The starting design is an antibody Fv modelled against a mostly helical surface of Cmr5, a CRISPR type III-B/RAMP module-associated protein from Blautia. Every structure and outcome here is predicted, with no binding measurements behind it.

Target: MKNNEKFQTDVEMVPKALRDQAQTREPEEEAIGLYRKFTTTKQEPVRLAAALRGFFLPEAEDQEKEAYGIYLKSRIRPAVEALIDGDDVEKLEELESLGWLDGKNLDSFIRIARQKQKNAALVWFLHLKKEKNGFKDRDFSL

Starting design: VH: QVQLVQSGAEVKKPGSSVKVSCKASGYDDDISFTHWVRQAPGQGLEWMGWIYLLRGKSQYNEKFKGRVTITADKSTSTAYMELSSLRSEDTAVYYCARFLPEEDYWGQGTTVTVSS VL: DIQMTQSPSSLSASVGDRVTITCKASQNNNKWLAWYQQKPGKAPKSLISSAWELESGVPSRFSGSGSGTDFTLTISSLQPEDFATYFCQQYNYNSYTFGQGTKVEIK

Backbone model:
């Protein structure tokens, strides 16, 4: 529990630090700086946040996006949890459309979204579970 | 693992230019940033700039803007730093470096002496 | 660009002493700060990144702290091999700046 507190704090704060860093930059300059930080950081929360921002950045070059994607796939569980924390259904939908979300973790993500009161993400995961399982499992936690 | 090997020491006259090379061996790709940093005798470190080959972009320390040019040759895995209009205060050891998630890599340094 | 000011510029200490070096940024640097050690005639060696994360193989007597504008490097019990010059470096933007360095000398 205590070991997870540092990680959760970093996951919540680092995206704000990256946005603040970007505010006075041209789009290409932001893309370069973000990728540079992704490739140089030793801290997992910073690398995760940089990859989540950079992967969806329109100005990312294909090779940069590929590097972000390889990283995000290898860290898919923390990546999804970070998107739940931001209630970011749009990016969650993108990861599902890429085939990166596996159904084994859906119950865990539903629990996290419920505990953190991330209502859009919660509704989305409940719908996704229903689509993947049909009516085989009626675990909706009413 | 990356090794960065720099060209040898140089003695230059004021007003001339110097071009220092930095060859990467081992793992190398065009998605890395190569930095140049110098150190005058008895002084601190001074960042000069970086080059990012994938986008063909460089960034320079404003102190050196107009005098420094950083380039690279992908076919030889070699980066170059050229400093023009040399002055005696440009006497320093010049390093190339790569800052990577697993470890930072530095070249051995190139001593440039500017004397009249 | 963010300017970095180190203090002190030099200090004298004995083996076993606790050493504290500070670095101040001219504007909010968040946590994008590294600490380097340099011995005479050698390239700098990275000790700490992201303000407090030890690099691989760096002894646990080294620690970093701080965020925003005020950063600290601490050596809890100075060893003979720790006599060197120490630099902070910001990497918040696409440009980098180093502090002017702190020379740690034997008393």
């Amino acid at each position: 529990m205590k070991n997870n507190e540092k990680f959760q704090t970093d996951v919540e704060m680092v995206p704000k630090a990256l946005r603040d860093q970007a505010q006075t930059r041209e789009p290409e300059e932001e893309a370069i700086g973000l990728y540079r930080k992704f490739t140089t950081t030793k801290q997992e929360p910073v690398r995760l946040a940089a990859a989540l921002r950079g992967f969806f950045l329109p100005e990312a070059e294909d090779q940069e996006k590929e590097a972000y994607g390889i990283y995000l796939k290898s860290r898919i569980r923390p990546a999804v949890e970070a998107l739940i924390d931001g209630d970011d259904v749009e990016k969650l939908e993108e990861l599902e459309s890429l085939g990166w979300l596996d159904g084994k973790n859906l119950d865990s993500f539903i629990r996290i979204a419920r505990q953190k009161q991330k209502n859009a993400a919660l509704v989305w995961f409940l719908h996704l579970k229903k689509e993947k399982n049909g009516f085989k499992d009626r675990d909706f936690s009413l | 693992q990356v090794q960065l090997v720099q060209s040898g020491a140089e003695v230059k006259k004021p007003g001339s230019s110097v071009k220092v090379s930095c060859k990467a061996s081992g793992y190398d790709d065009d998605i890395s940033f190569t930095h140049w940093v110098r150190q005058a005798p008895g002084q601190g470190l001074e960042w000069m700039g970086w080059i990012y080959l994938l986008r063909g972009k460089s960034q320079y320390n404003e102190k050196f803007k107009g005098r420094v040019t950083i380039t690279a040759d992908k076919s030889t895995s070699t980066a170059y730093m050229e400093l023009s209009s040399l002055r005696s205060e440009d006497t320093a050891v010049y390093y190339c470096a790569r800052f990577l998630p697993e470890e930072d890599y530095w070249g051995q340094g190139t001593t440039v002496t500017v004397s009249s | 660009d963010i300017q970095m000011t180190q203090s002190p510029s030099s200090l004298s200490a004995s083996v076993g002493d606790r050493v504290t070096i500070t670095c101040k940024a001219s504007q909010n640097n968040n946590k994008w700060l590294a600490w380097y050690q340099q011995k005479p005639g050698k390239a700098p060696k990275s000790l700490i990144s992201s303000a407090w994360e030890l690099e691989s193989g760096v002894p646990s007597r080294f620690s970093g702290s701080g965020s925003g504008t005020d950063f600290t490097l601490t050596i809890s019990s100075l060893q003979p091999e720790d006599f060197a010059t120490y630099f902070c470096q910001q990497y918040n933007y696409n440009s980098y700046t180093f502090g002017q360095g702190t020379k740690v000398e034997i008393k």

Numbering runs sequentially along each chain. Heavy-chain F33, W50 and Y52 gather around a hydrophobic patch at target I32 and Y35, while heavy-chain R55 and K57 meet nearby glutamates. Heavy-chain D104 pairs with target K42, and the light chain's CDR-L3 hydrogen-bonds to target Q21, R36 and K37.

## Candidate 1: L100V/N94H

Heavy-chain L100 hydrogen-bonds to target K42 through its backbone, and light-chain N94 bonds to target R36. L100V/N94H leaves the Fv a far weaker predicted binder.

No reliable placement emerges, so contacts cannot explain the drop. The starting sequence remains the working design.

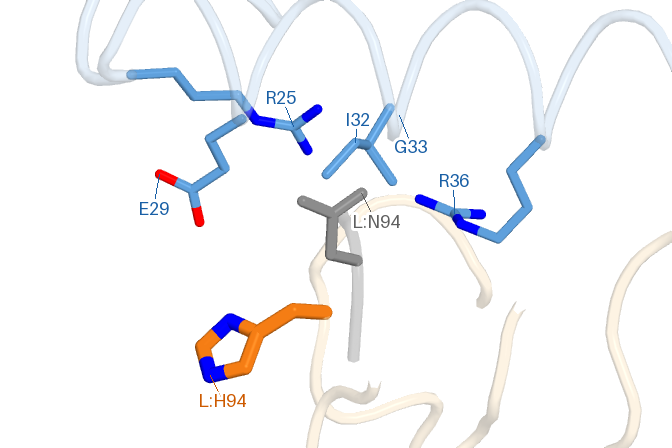
Light-chain N94H overlaid on the earlier pose near target E29 and R36, with the old side chain gray, the new one orange and target residues blue. Dashes in these pictures mark polar contacts in a single prediction; only those that persist from model to model count as bonds in the text.

## Candidate 2: F99I/E103K

Heavy-chain F99 rests against target T40, and heavy-chain E103 grazes target K42. The F99I/E103K variant is modelled as a weaker binder than the working design.

Isoleucine hardly reaches the threonine, and light-chain E55 loses its contact with target K42. Reduced packing and a positive charge beside that lysine could both contribute.

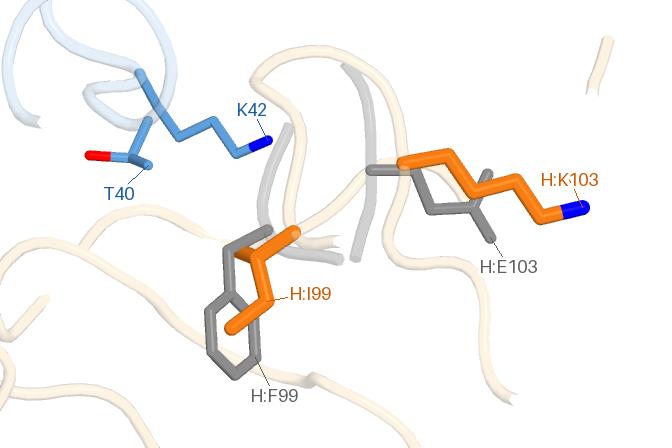
Heavy-chain F99I/E103K beside target T40 and K42.

## Candidate 3: Y52I/L54K

Heavy-chain Y52 lies against target I32 and Y35 and hydrogen-bonds to target E64, while heavy-chain L54 touches target Q63 and E64. Per the model, binding after Y52I/L54K moves sharply downward.

The variant's position is too uncertain to read contacts from. Lysine might seem suited to this acidic region, but charge alone does not anticipate the pair's result.

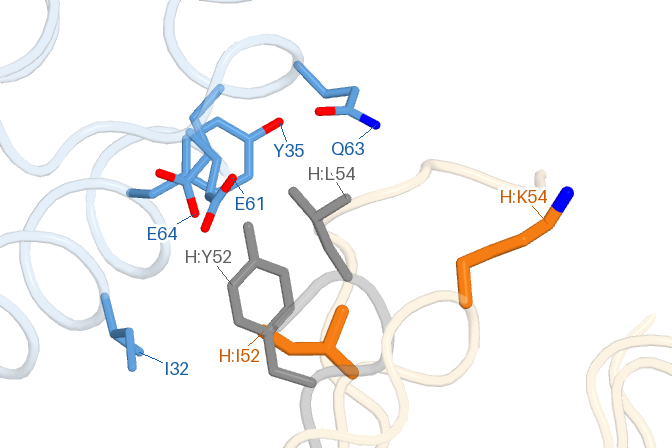
Heavy-chain Y52I/L54K overlaid on the earlier pose near target I32, Y35, Q63 and E64.

## Candidate 4: E102D/N30Y

Heavy-chain E102 only brushes target K42, and light-chain N30 sits against target A17. Predicted affinity following E102D/N30Y turns out higher, and both replacements enter the working design.

The aspartate remains marginal, while the tyrosine leans on target D20. The ring's broader surface may supply the gain, though neither replacement is tested alone.

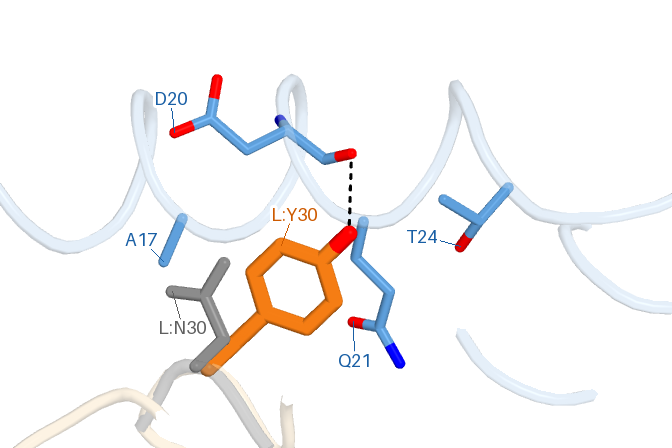
Light-chain N30Y in an overlay near target A17, D20 and Q21.

## Candidate 5: D102N/N92H

Heavy-chain D102 skims target K42, and light-chain N92 hydrogen-bonds to target Q21, R25 and K37, mainly through its backbone. The D102N/N92H variant should bind about as well as the working design, which stays unchanged.

The Fv sits differently, with histidine meeting target Y71, S74 and R75 and the new asparagine lacking a regular partner. A similar outcome need not mean a similar interface.

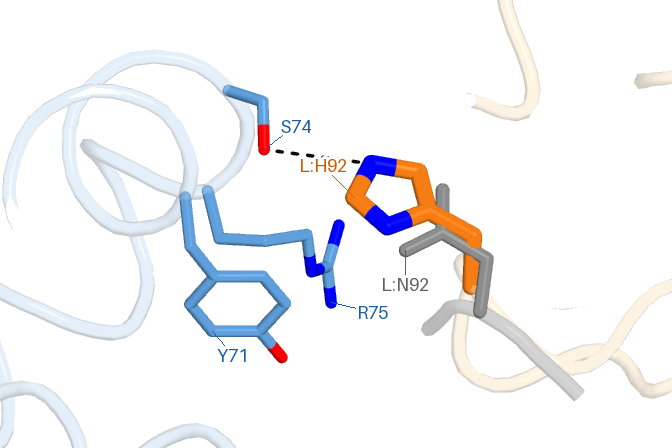
Light-chain N92H in an overlay near target Y71, S74 and R75.

## Candidate 6: Y52K/Y93Q

Heavy-chain Y52 spans target I32, Y35 and E64. Light-chain Y93 lies against target R25, its backbone bonded to target R36. Assessed computationally, Y52K/Y93Q binds far less strongly than the working design.

In an altered pose, lysine meets target M13 and glutamine makes only glancing contacts. A charge on the hydrophobic patch may disfavor the original arrangement, but either replacement could be responsible.

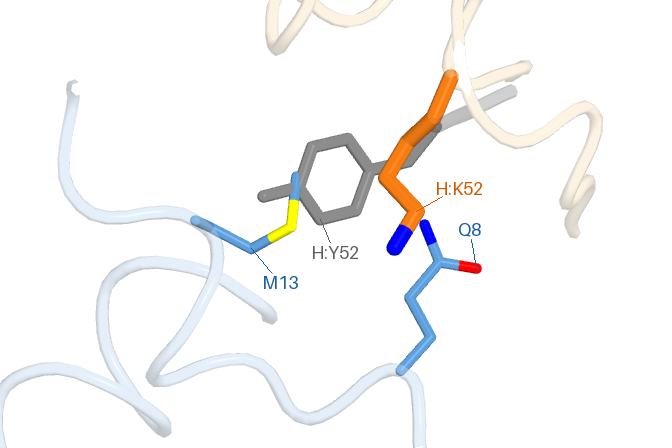
Heavy-chain Y52K in an overlay near target Q8 and M13.

## Candidate 7: F99L/Y93F

Heavy-chain F99 touches target T40, and light-chain Y93 engages target R25 and R36. F99L/Y93F leaves the Fv a weaker predicted binder.

The new phenylalanine keeps the tyrosine's partners and adds target Q21 and E29. Leucine, however, scarcely reaches target T40, and heavy-chain L100 and P101 lose their holds on target K42 and T39. As with F99I, a smaller side chain may loosen this region.

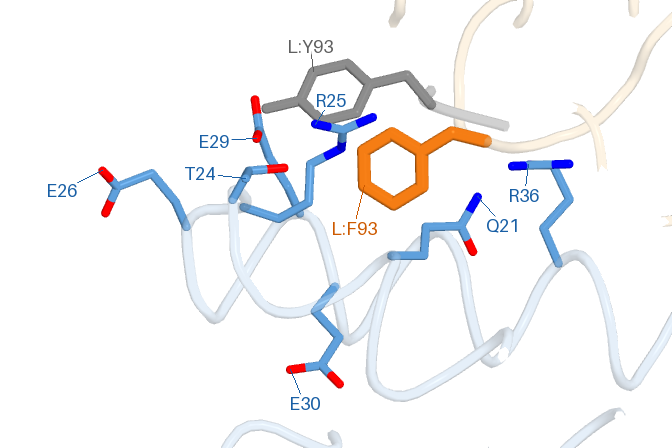
Light-chain Y93F among target Q21, R25, E29 and R36.

## Candidate 8: L100P/N92W

Both positions make backbone hydrogen bonds: heavy-chain L100 to target K42, and light-chain N92 to target Q21, R25 and K37. The L100P/N92W variant is a weaker binder than the working design in the model.

Proline has no lasting contact, perhaps because its ring constrains the loop. Tryptophan rests on target Q21 but retains only the bond to target K37. Lost hydrogen bonding on either chain could explain the decline.

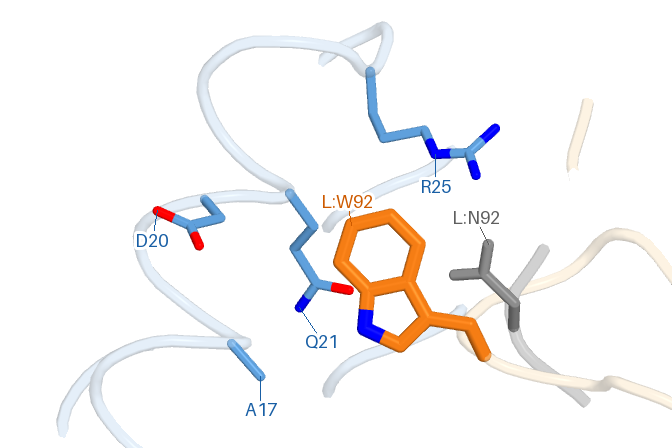
Light-chain N92W beside target Q21 and R25.

## Candidate 9: R55Y/E55D

Heavy-chain R55 forms salt bridges with target E28, E61 and E64, while light-chain E55 touches target K42. Computed binding after R55Y/E55D moves downward.

The Fv repositions, with tyrosine against target M13 and the shorter aspartate just reaching target K42. Removing the glutamate cluster's positive partner is a plausible cause, though not an isolated one.

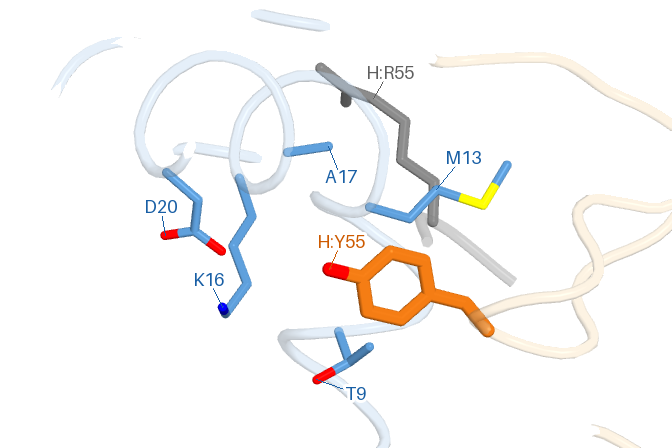
Heavy-chain R55Y in an overlay near target M13, K16 and A17.

## Candidate 10: K31S/E53F

In the working design, light-chain K31 grazes target M13 and V14, and light-chain E53 touches target Q43 near target D10. Predicted affinity following K31S/E53F turns out higher, so both are carried forward.

Serine has no consistent partner, and phenylalanine lies against target K42. Light-chain Y91 gains contact with target T40, while light-chain N92 loses its backbone bond to target Q21. Relieving repulsion between the old glutamate and target D10 may contribute.

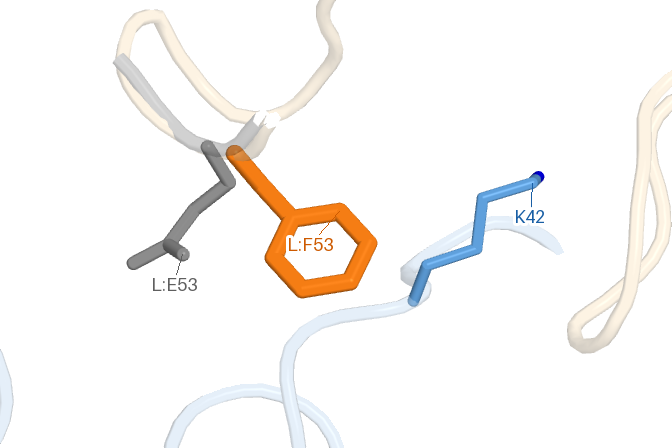
Light-chain E53F in an overlay beside target K42.

## Candidate 11: I31M/Y93S

Heavy-chain I31 touches target Y35, and light-chain Y93 now holds only its backbone bond to target R36. The I31M/Y93S variant is expected to bind more tightly, and it becomes the working design.

Methionine keeps target Y35 and extends to target Q63 and E64. Serine preserves the backbone bond, and light-chain N94 gains a bond to the backbone of target E29. Longer reach on one chain and less crowding on the other may both help.

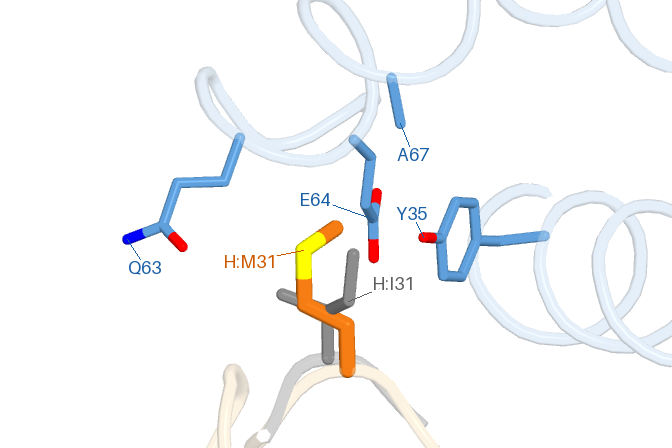
Heavy-chain I31M among target Y35, Q63 and E64.

## Candidate 12: Y52I/L54M

Heavy-chain Y52 contacts target Y35 and E64, and heavy-chain L54 rests on target Q63 and E64. In the model's assessment, Y52I/L54M binds about as strongly as the working design, which is retained.

Isoleucine keeps target Y35 but cannot hydrogen-bond to the glutamate. The new methionine adds target E61, and the backbone of heavy-chain M31 bonds to target Y35, possibly compensating. This casts suspicion on L54K in candidate 3, although the surrounding design differs.

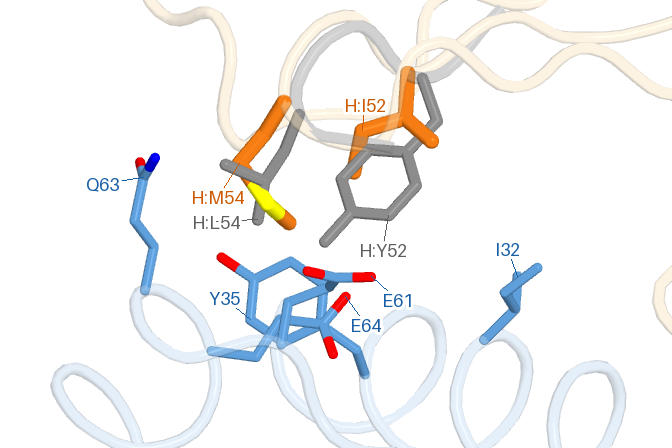
Heavy-chain Y52I/L54M near target Y35, E61, Q63 and E64.

## Candidate 13: L54F/S31D

Heavy-chain L54 lies on target Q63 and E64, and light-chain S31 brushes target D10. L54F/S31D leaves the Fv a roughly equal predicted binder and is not adopted.

Phenylalanine covers target E61 and Q63, heavy-chain Y52 settles against target E64, and aspartate finds no stable partner. The packing seems simply redistributed.

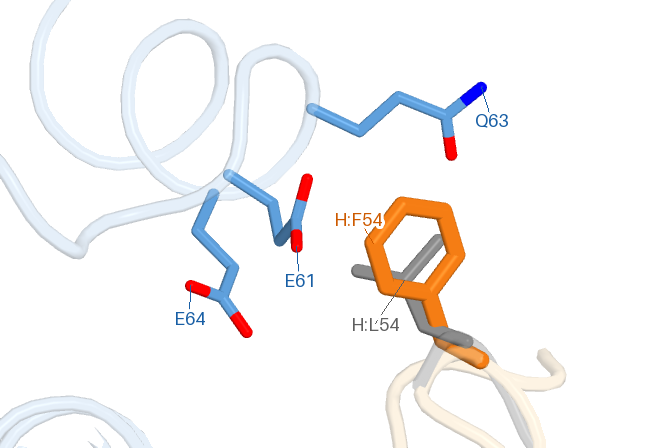
Heavy-chain L54F beside target E61, Q63 and E64.

## Candidate 14: P101Y/N92H

Heavy-chain P101 sits on target T39, and light-chain N92 hydrogen-bonds to target R25, R36 and K37. The P101Y/N92H variant is a weaker predicted binder than the working design.

Tyrosine adds a backbone bond to target T39 and reaches target R47. Histidine gains target Q21 but gives up the backbone bond to target R36 and the side-chain bonds to target R25 and K37. The contacts give no clear explanation, though losing proline's rigidity might matter.

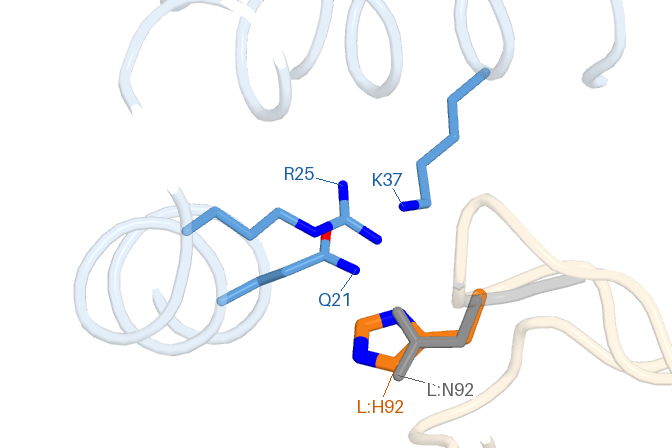
Light-chain N92H among target Q21, R25 and K37.

## Candidate 15: R55L/F53Q

Heavy-chain R55 bridges the target's glutamate cluster and bonds to the backbone of target E59, while light-chain F53 now rests on target Q43. Modelled binding after R55L/F53Q moves steeply downward.

Glutamine keeps target Q43, but leucine merely touches target E61, and heavy-chain L54 loses target E64. The missing salt bridges are the likeliest cause.

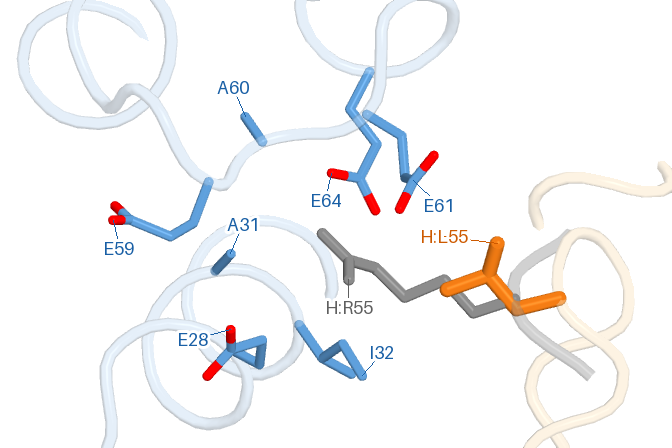
Heavy-chain R55L among target E28, E59, E61 and E64.

## Candidate 16: W52Q/F53Q

Light-chain W52 covers target K6, D10 and Q43, hydrogen-bonding to the aspartate, and light-chain F53 also touches target Q43. Predicted affinity following W52Q/F53Q turns out essentially unchanged, and the working design stands.

Light-chain Q52 only skims target K6, while light-chain Q53 keeps target Q43. These rings appear dispensable, which points to R55L as the damaging replacement in candidate 15.

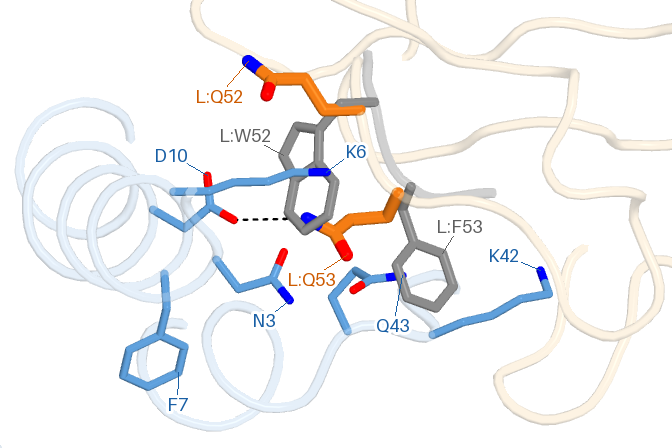
Light-chain W52Q/F53Q near target K6, D10 and Q43.

## What the predictions favor

The best design is candidate 11, combining heavy-chain I31M/E102D with light-chain N30Y/K31S/E53F/Y93S. Its interface is confidently modelled, and its predicted binding is far better than the start's.

Final design: VH: QVQLVQSGAEVKKPGSSVKVSCKASGYDDDMSFTHWVRQAPGQGLEWMGWIYLLRGKSQYNEKFKGRVTITADKSTSTAYMELSSLRSEDTAVYYCARFLPDEDYWGQGTTVTVSS VL: DIQMTQSPSSLSASVGDRVTITCKASQNNYSWLAWYQQKPGKAPKSLISSAWFLESGVPSRFSGSGSGTDFTLTISSLQPEDFATYFCQQYNSNSYTFGQGTKVEIK

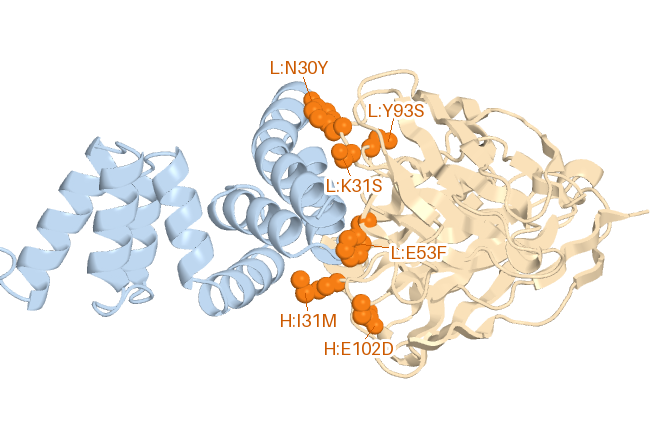
The final complex, with the target pale blue, the binder pale orange and side chains that differ from the start as orange spheres.

The predictions most clearly favor arginine at heavy-chain 55, facing target E28, E61 and E64. Beside it, they favor hydrophobic coverage of target I32 and Y35, supplied by heavy-chain M31, F33, W50 and Y52. Heavy-chain 52 and 54 accept some other nonpolar side chains, but pairs placing lysine at either fare badly.

Around target T39 to K42, the preferred designs keep heavy-chain F99, L100 and P101, with acidic heavy-chain D104 and light-chain E55 meeting the lysine. Target R25, R36 and K37 suit CDR-L3 hydrogen bonds, with asparagines at light-chain 92 and 94 and serine sufficient at 93. Tyrosine at light-chain 30 and an uncharged residue at light-chain 53 also accompany gains, though each arrived in a pair.

The replacements to avoid, on these predictions, are those that remove the arginine, shrink heavy-chain F99 or disturb the backbone bonds of CDR-H3 and CDR-L3.